# Fitting a minibinder to a winged helix-turn-helix protein

The surface to be covered spans helices, strands and loops of a winged helix-turn-helix domain-containing protein from Methanosarcinaceae. It mixes aliphatic and aromatic side chains with polar and charged ones.

Target: MENDYCIDIGLAAGAVYSELENGDRNLTQLRKHIIDNGYDANTFLMALGWLAREDKVCIIKQNNKWSICLK

Starting binder, 87 residues: NEAEEEAEIEKLSQRDDMTMEEFTRLVLMDEELIRLIRSGASLRSIIRQTEEILKEAKKYAGKSAFALESVLSSKQILKDYKAKLAQ

Predicted structure:
């Protein structure tokens, strides 16, 4: 599909946002959730960048792991 | 292979030694890649930005699960867009 990354990024960003509404997640947990819902790893990282660009998430380092939170 | 890559990601997820400055740089580079894709930039521009991400992420892939995942993701993105360019 000519628009696979554009569309997939938007859908994956929505899925990431929805999971974060259930509480903060570390990077590994969030990635696993997204892959379990049918998105590939390439789309997950771009979706995270998308939410960060829109200033919708905080990304902080806790216990040597990256933690993702809604703003 | 996928099994080796997943095992390495899991191992590195126990401890991510990338600094906040290094992490921020990669995130900002991802933001620019997303901007290029969404704005309909040329395939060559998208490829060039992804190559820059790959180069930067490789510096940290031995110490960070995030950086390793960025390396693997960038390689797949390059493969996909280079295939489109070759059409």
């Amino acid at each position: 599909m000519e628009n696979d990354y554009c569309i997939d990024i938007g859908l994956a960003a929505g899925a990431v946002y929805s999971e974060l509404e259930n509480g903060d997640r570390n990077l590994t947990q969030l990635r696993k959730h997204i892959i379990d819902n049918g998105y590939d790893a390439n789309t997950f990282l771009m979706a995270l960048g998308w939410l960060a660009r829109e200033d919708k998430v905080c990304i902080i380092k806790q216990n040597n792991k990256w933690s993702i939170c809604l703003k | 292979n996928e099994a080796e890559e997943e095992a390495e990601i899991e191992k590195l997820s126990q401890r991510d030694d990338m600094t906040m400055e290094e992490f921020t740089r990669l995130v900002l580079m991802d933001e620019e890649l997303i901007r290029l894709i969404r704005s309909g930039a040329s395939l060559r521009s998208i490829i060039r930005q992804t190559e820059e991400i790959l180069k930067e992420a490789k510096k940290y892939a031995g110490k960070s699960a995030f950086a390793l995942e960025s390396v693997l993701s960038s390689k797949q993105i390059l493969k996909d867009y280079k295939a489109k360019l070759a059409q």

Effects on binding are inferred from computed models of the complex, so neither structures nor outcomes are measured. Every edit is to the binder, and each mutant is built from, and compared with, the best design so far.

## Mutant 1

What follows from Arg15→Asn/Glu31→Gly, in a loop and helix 2 respectively?

Prediction: This is a far better predicted binder, and both edits carry forward. The start could not be placed reliably on the target. Now Asn15 hydrogen-bonds to target Asn64, while Gly31 grazes target Gly49, Trp50 and Arg53. Having no side chain may let glycine bring the helix closer, but the two edits' contributions cannot be separated.

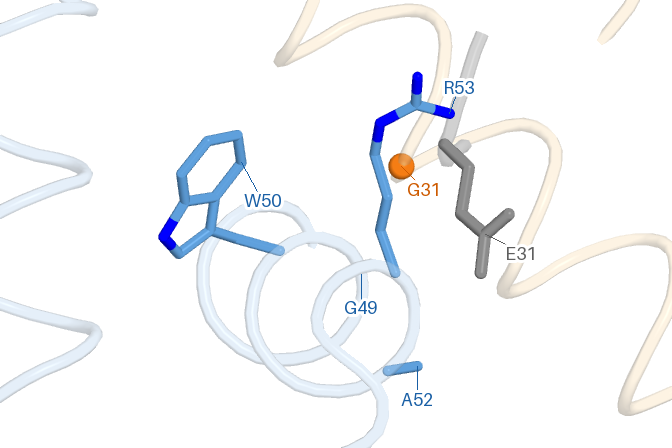
Glu31→Gly beside target Gly49, Trp50, Ala52 and Arg53, with the old residue gray, the new orange and the target blue. These views use one predicted model apiece and draw its polar contacts as dashes; the discussion ignores those that don't recur across predictions.

## Mutant 2

How does Gln14→Asp/Phe66→Val, in helices 1 and 4, fare?

Prediction: The pair is predicted to be neutral and is set aside. Position 14 loses its hydrogen bond to target Lys65. Val66 rests against target Leu27 and Leu45 as phenylalanine does, suggesting that these leucines need no aromatic partner.

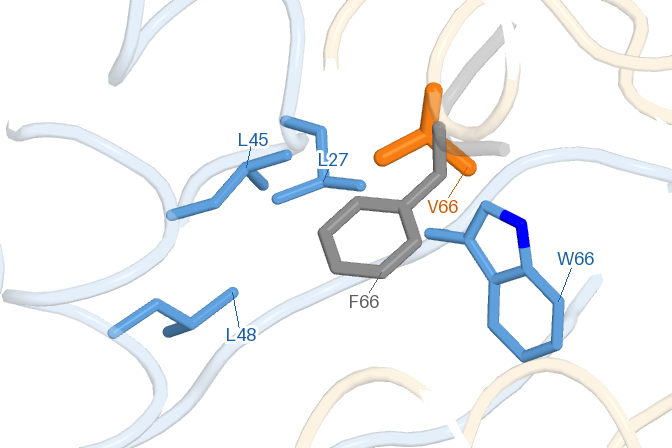
Phe66→Val with target Leu27, Leu45, Leu48 and Trp66.

## Mutant 3

What does Arg35→Met do in helix 2?

Prediction: Predicted affinity hardly moves, so arginine stays. Methionine keeps the contact with target Arg53 and removes a pairing of positive charges. That repulsion apparently costs little.

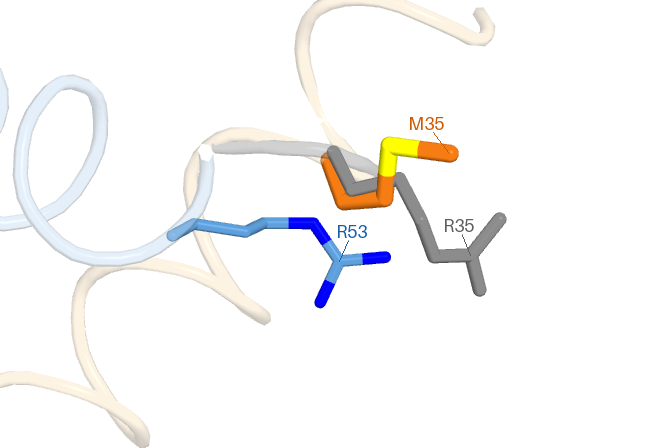
Arg35→Met next to target Arg53.

## Mutant 4

What is the effect of Ser13→Ala/Asp80→Leu, in helices 1 and 4?

Prediction: The predicted effect is negligible, and neither edit is kept. Position 13 only brushes the target either way. Leu80 still lies against target Tyr5 but cannot hydrogen-bond to it. Elsewhere, binder Gln76 gains a hydrogen bond to target Asn42 while some packing disappears, so the changes may offset.

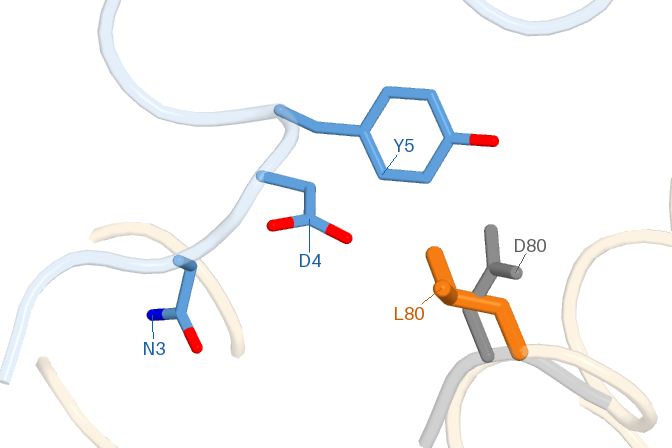
Asp80→Leu near target Asn3, Asp4 and Tyr5.

## Mutant 5

How does Gln14→Met/Met20→Gln, in helices 1 and 2, compare?

Prediction: By the model it is about as likely to bind, and it is dropped. Position 14 gives up its hydrogen bond to target Lys65. Met20 nestles against target Ile59, Ile60 and Trp66; glutamine keeps the Trp66 contact and hydrogen-bonds to the Ile59 backbone, perhaps an even trade.

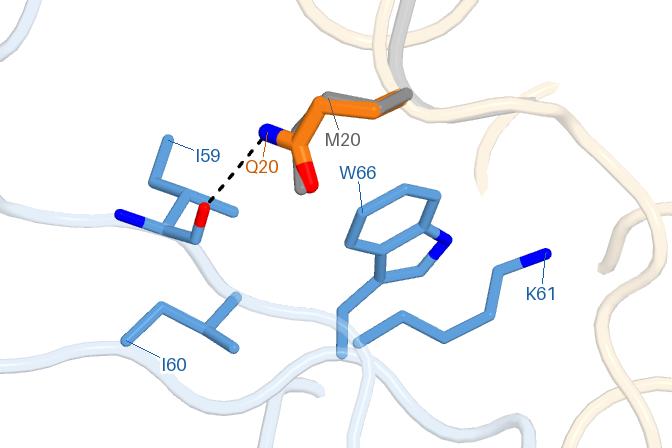
Met20→Gln with target Ile59, Ile60, Lys61 and Trp66.

## Mutant 6

What happens with Ile34→Ala in helix 2?

Prediction: Predicted affinity increases sharply, and the edit joins the best design so far. Isoleucine meets target Ile9, Met46, Gly49 and Trp50; alanine retains all but Gly49. Binder Asp30, Leu33 and Ile37 now reach target Leu45, Met46 and Ile9, respectively. The smaller side chain probably lets the helix settle onto this hydrophobic patch.

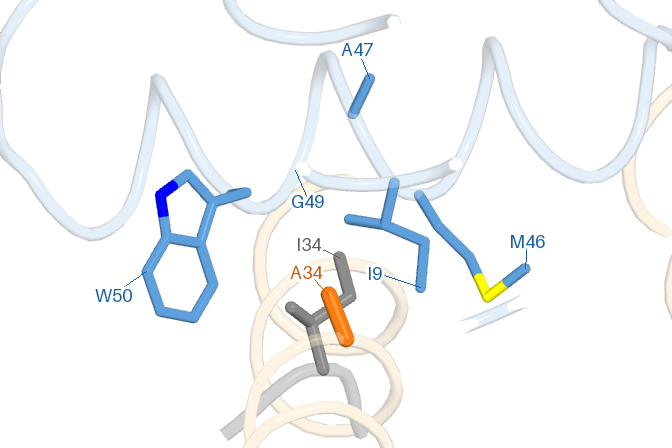
Ile34→Ala among target Ile9, Met46, Gly49 and Trp50.

## Mutant 7

What comes of adding a hydroxyl in helix 2 with Phe23→Tyr?

Prediction: The edit is predicted to be deleterious, so phenylalanine remains. The ring still touches target Ile59 and Trp66 but loses target Leu27. A polar hydroxyl plausibly suits these nonpolar surroundings poorly.

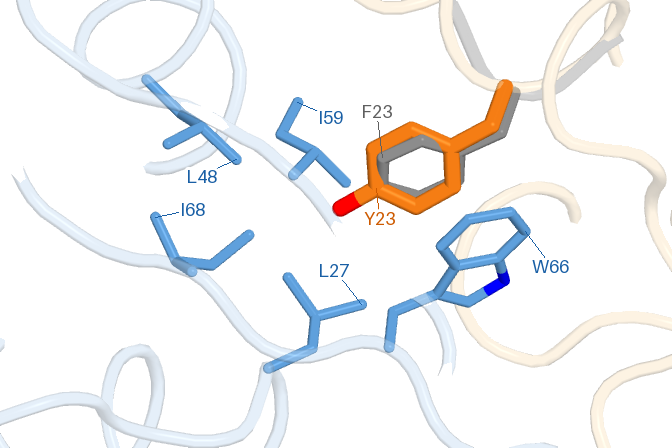
Phe23→Tyr amid target Leu27, Leu48, Ile59 and Trp66.

## Mutant 8

How does Asp80→Phe in helix 4 turn out?

Prediction: It is a comparable predicted binder and is not retained. As with leucine, packing against target Tyr5 survives, the hydrogen bond to it goes, and binder Gln76 bonds to target Asn42. Hydrophobic bulk seems to offer no net advantage here.

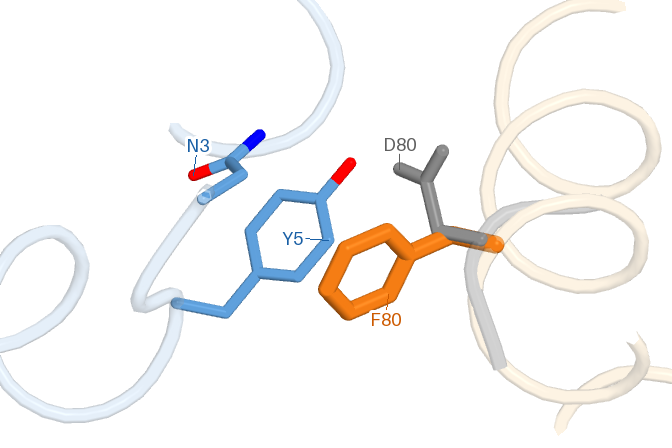
Asp80→Phe beside target Asn3 and Tyr5.

## Mutant 9

What about Lys84→Tyr, late in helix 4?

Prediction: Predicted affinity is essentially unchanged, and lysine stays. A glancing contact with target Glu2 gives way to packing against target Met1. Chain ends are often mobile, which may limit that contact's value.

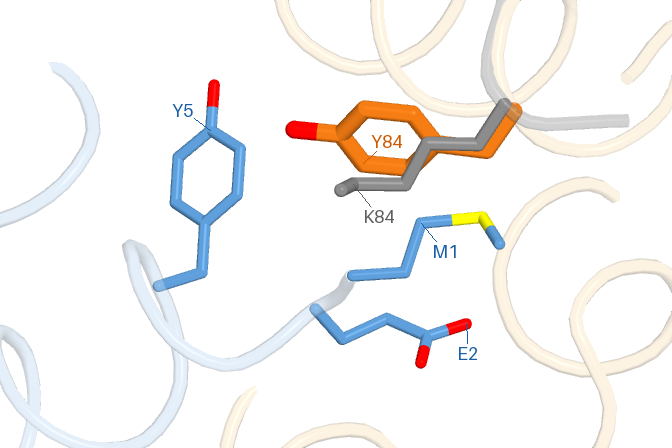
Lys84→Tyr near target Met1, Glu2 and Tyr5.

## Mutant 10

What results from Gly31→Trp in helix 2?

Prediction: The predicted effect is negative, and glycine is retained. Tryptophan presses against target Gly49, Trp50 and Arg53, which glycine merely skims. However, binder Met20 loses target Ile59 and Ile60, and binder Phe23 loses target Leu27. The bulk may lever the helix away from those partners.

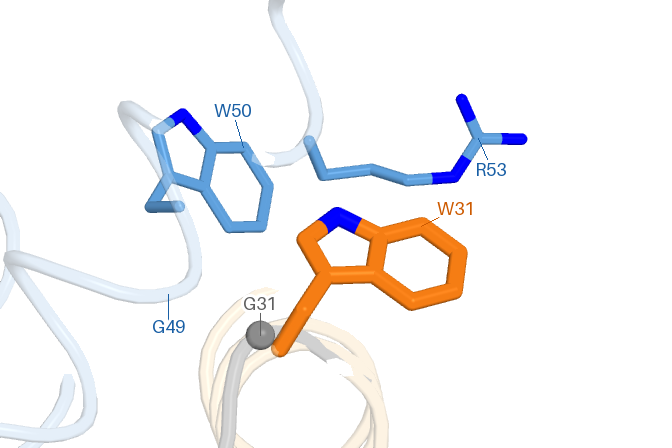
Gly31→Trp with target Gly49, Trp50 and Arg53.

## Mutant 11

Where does Asp16→Gln/Phe66→Ile, in the loop and helix 4, rank?

Prediction: It is about equally likely to bind, by the model, and is left behind. Ile66 preserves contact with target Leu27 and Leu45. Gln16 loses aspartate's hydrogen bonds to target Lys61, Asn64 and Trp66, and neighboring binder residues lose bonds too. Binder Val27 gains target Leu48, but the contacts do not really explain why the losses cost so little.

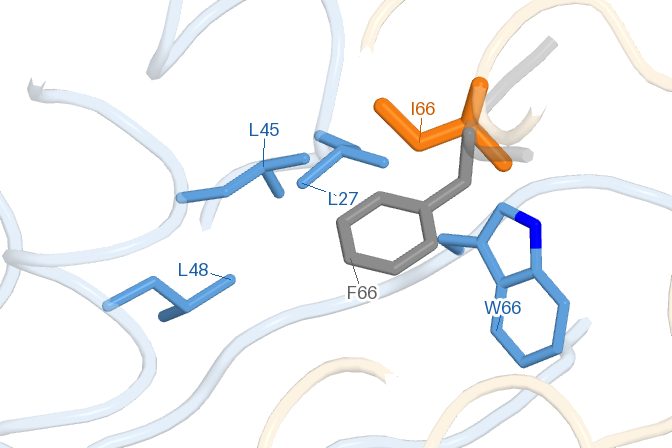
Phe66→Ile beside target Leu27, Leu45, Leu48 and Trp66.

## Mutant 12

How does Asp30→Trp in helix 2 fare?

Prediction: It is predicted to be beneficial and carries forward. Aspartate lies against target Leu45, whereas tryptophan covers both Leu45 and Met46. Binder Val27 also gains target Leu48 and Ala52, although binder Met20 loses target Ile59. A broad ring likely matches this nonpolar surface better than a carboxylate.

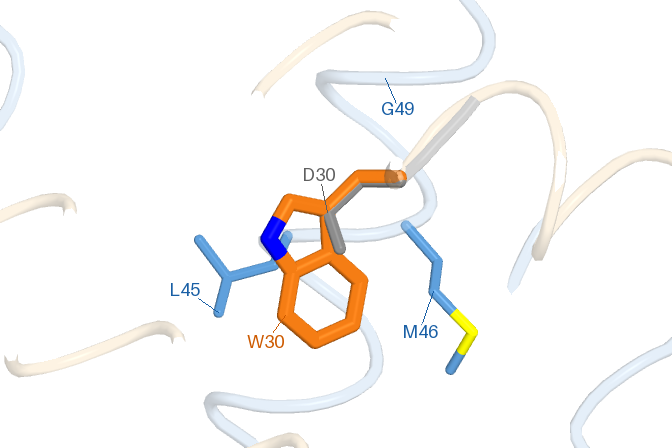
Asp30→Trp with target Leu45, Met46 and Gly49.

## Mutant 13

What does Gly31→Lys do in helix 2?

Prediction: Predicted affinity decreases steeply, so the edit is discarded. Lysine leans on target Gly49 and Arg53. Despite some gains elsewhere, binder Val27 loses target Leu48 and Ala52, and binder Met20 loses target Ile60. As with tryptophan at this position, crowding is a likely cause, possibly compounded by positive charge near Arg53.

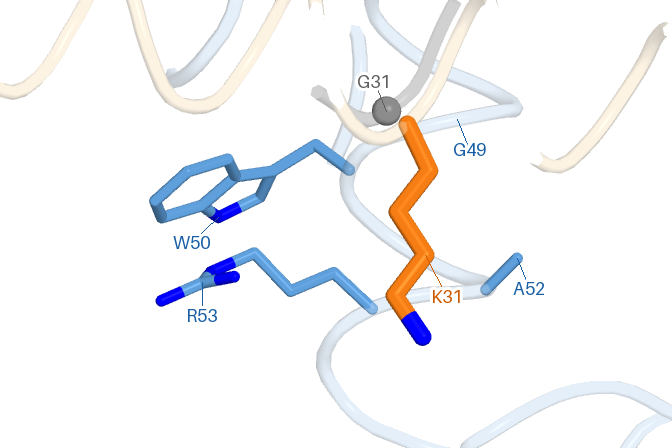
Gly31→Lys near target Gly49, Trp50, Ala52 and Arg53.

## Mutant 14

What is the effect of Met18→Trp in the loop?

Prediction: This mutant is a poorer predicted binder and is not kept. The backbone at position 18 still hydrogen-bonds to target Lys61, but target Asn64 loses packing from binder Asn15 and backbone hydrogen bonds from binder Asp16. The large ring may distort the loop, though mutant 11 sheds similar bonds without penalty, so their loss is an incomplete explanation.

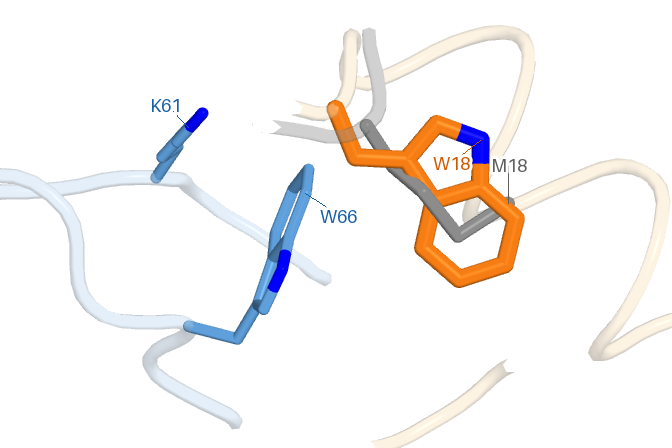
Met18→Trp beside target Lys61 and Trp66.

## Mutant 15

How does Glu10→Asp/Arg38→Gln, in helices 1 and 2, compare?

Prediction: The predicted effect is neutral, leaving the best design so far unchanged. Position 10 loses only a faint contact with target Thr28. Gln38 keeps arginine's packing against target Ile9 and Trp50 and adds target Cys6, suggesting that the charge is dispensable.

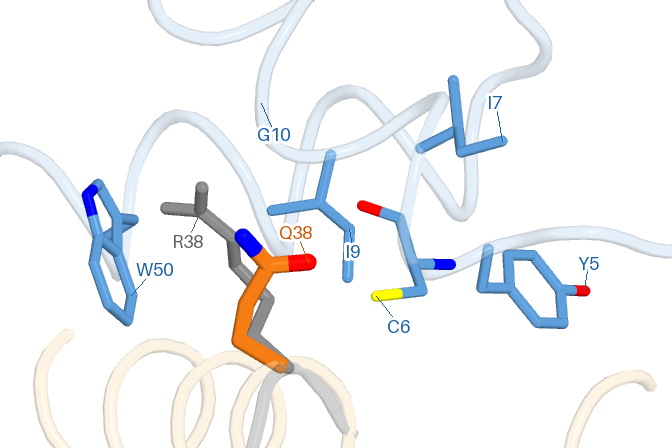
Arg38→Gln with target Cys6, Ile9 and Trp50.

## Mutant 16

What follows from Phe23→Ile/Ser73→Gln, in helices 2 and 4?

Prediction: Predicted affinity holds roughly steady, and neither edit is adopted. Ser73 hydrogen-bonds to target Asn42; glutamine bonds to that residue's backbone and also reaches target Ala41 and Leu45. Like tyrosine, Ile23 keeps target Ile59 and Trp66 but loses Leu27. Either staying nonpolar matters more than that contact, or Gln73 compensates.

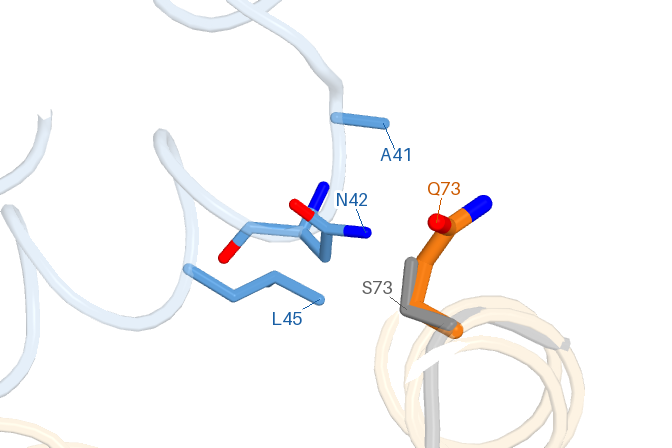
Ser73→Gln next to target Ala41, Asn42 and Leu45.

## What this target wants from a binder

The best design overall is mutant 12, carrying Arg15→Asn/Asp30→Trp/Glu31→Gly/Ile34→Ala. It is a far better predicted binder than the start, with a confidently modelled interface.

Final binder: NEAEEEAEIEKLSQNDDMTMEEFTRLVLMWGELARLIRSGASLRSIIRQTEEILKEAKKYAGKSAFALESVLSSKQILKDYKAKLAQ

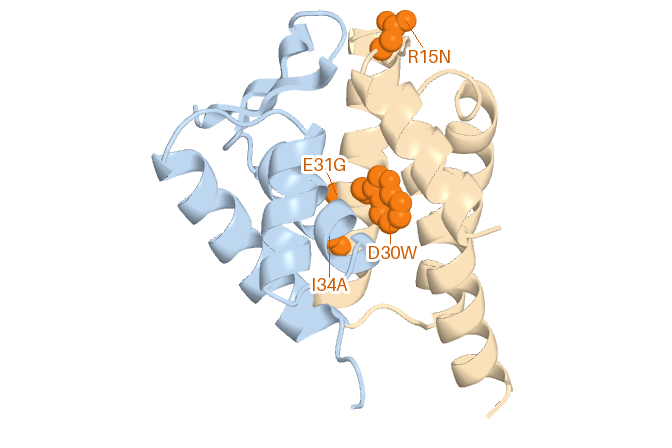
The final complex, with the target pale blue, the binder pale orange and side chains that differ from the start as orange spheres.

The predictions favor a closely seated, largely hydrophobic helix 2. Binder Trp30 covers target Leu45 and Met46, while small residues at binder positions 31 and 34, glycine and alanine, appear to leave room around target Gly49 and Trp50. A nonpolar residue at binder position 23 suits target Ile59 and Trp66, and binder Met20, Val27 and Ile37 extend the packing.

Alongside, the binder loop from Asn15 to Met18 hydrogen-bonds to target Lys61, Asn64 and Trp66. Helix 4 supplies a hydrophobic residue at position 66 for target Leu27 and Leu45, a polar one at 73 for target Asn42, and a salt bridge from Glu69 to target Arg31. The edits tried in that helix make little predicted difference.

In the binder, the predictions favor avoiding long or bulky side chains at 31, isoleucine at 34, tyrosine at 23 and tryptophan at 18. They reward added bulk where it covers nonpolar surface while leaving the rest of helix 2 seated.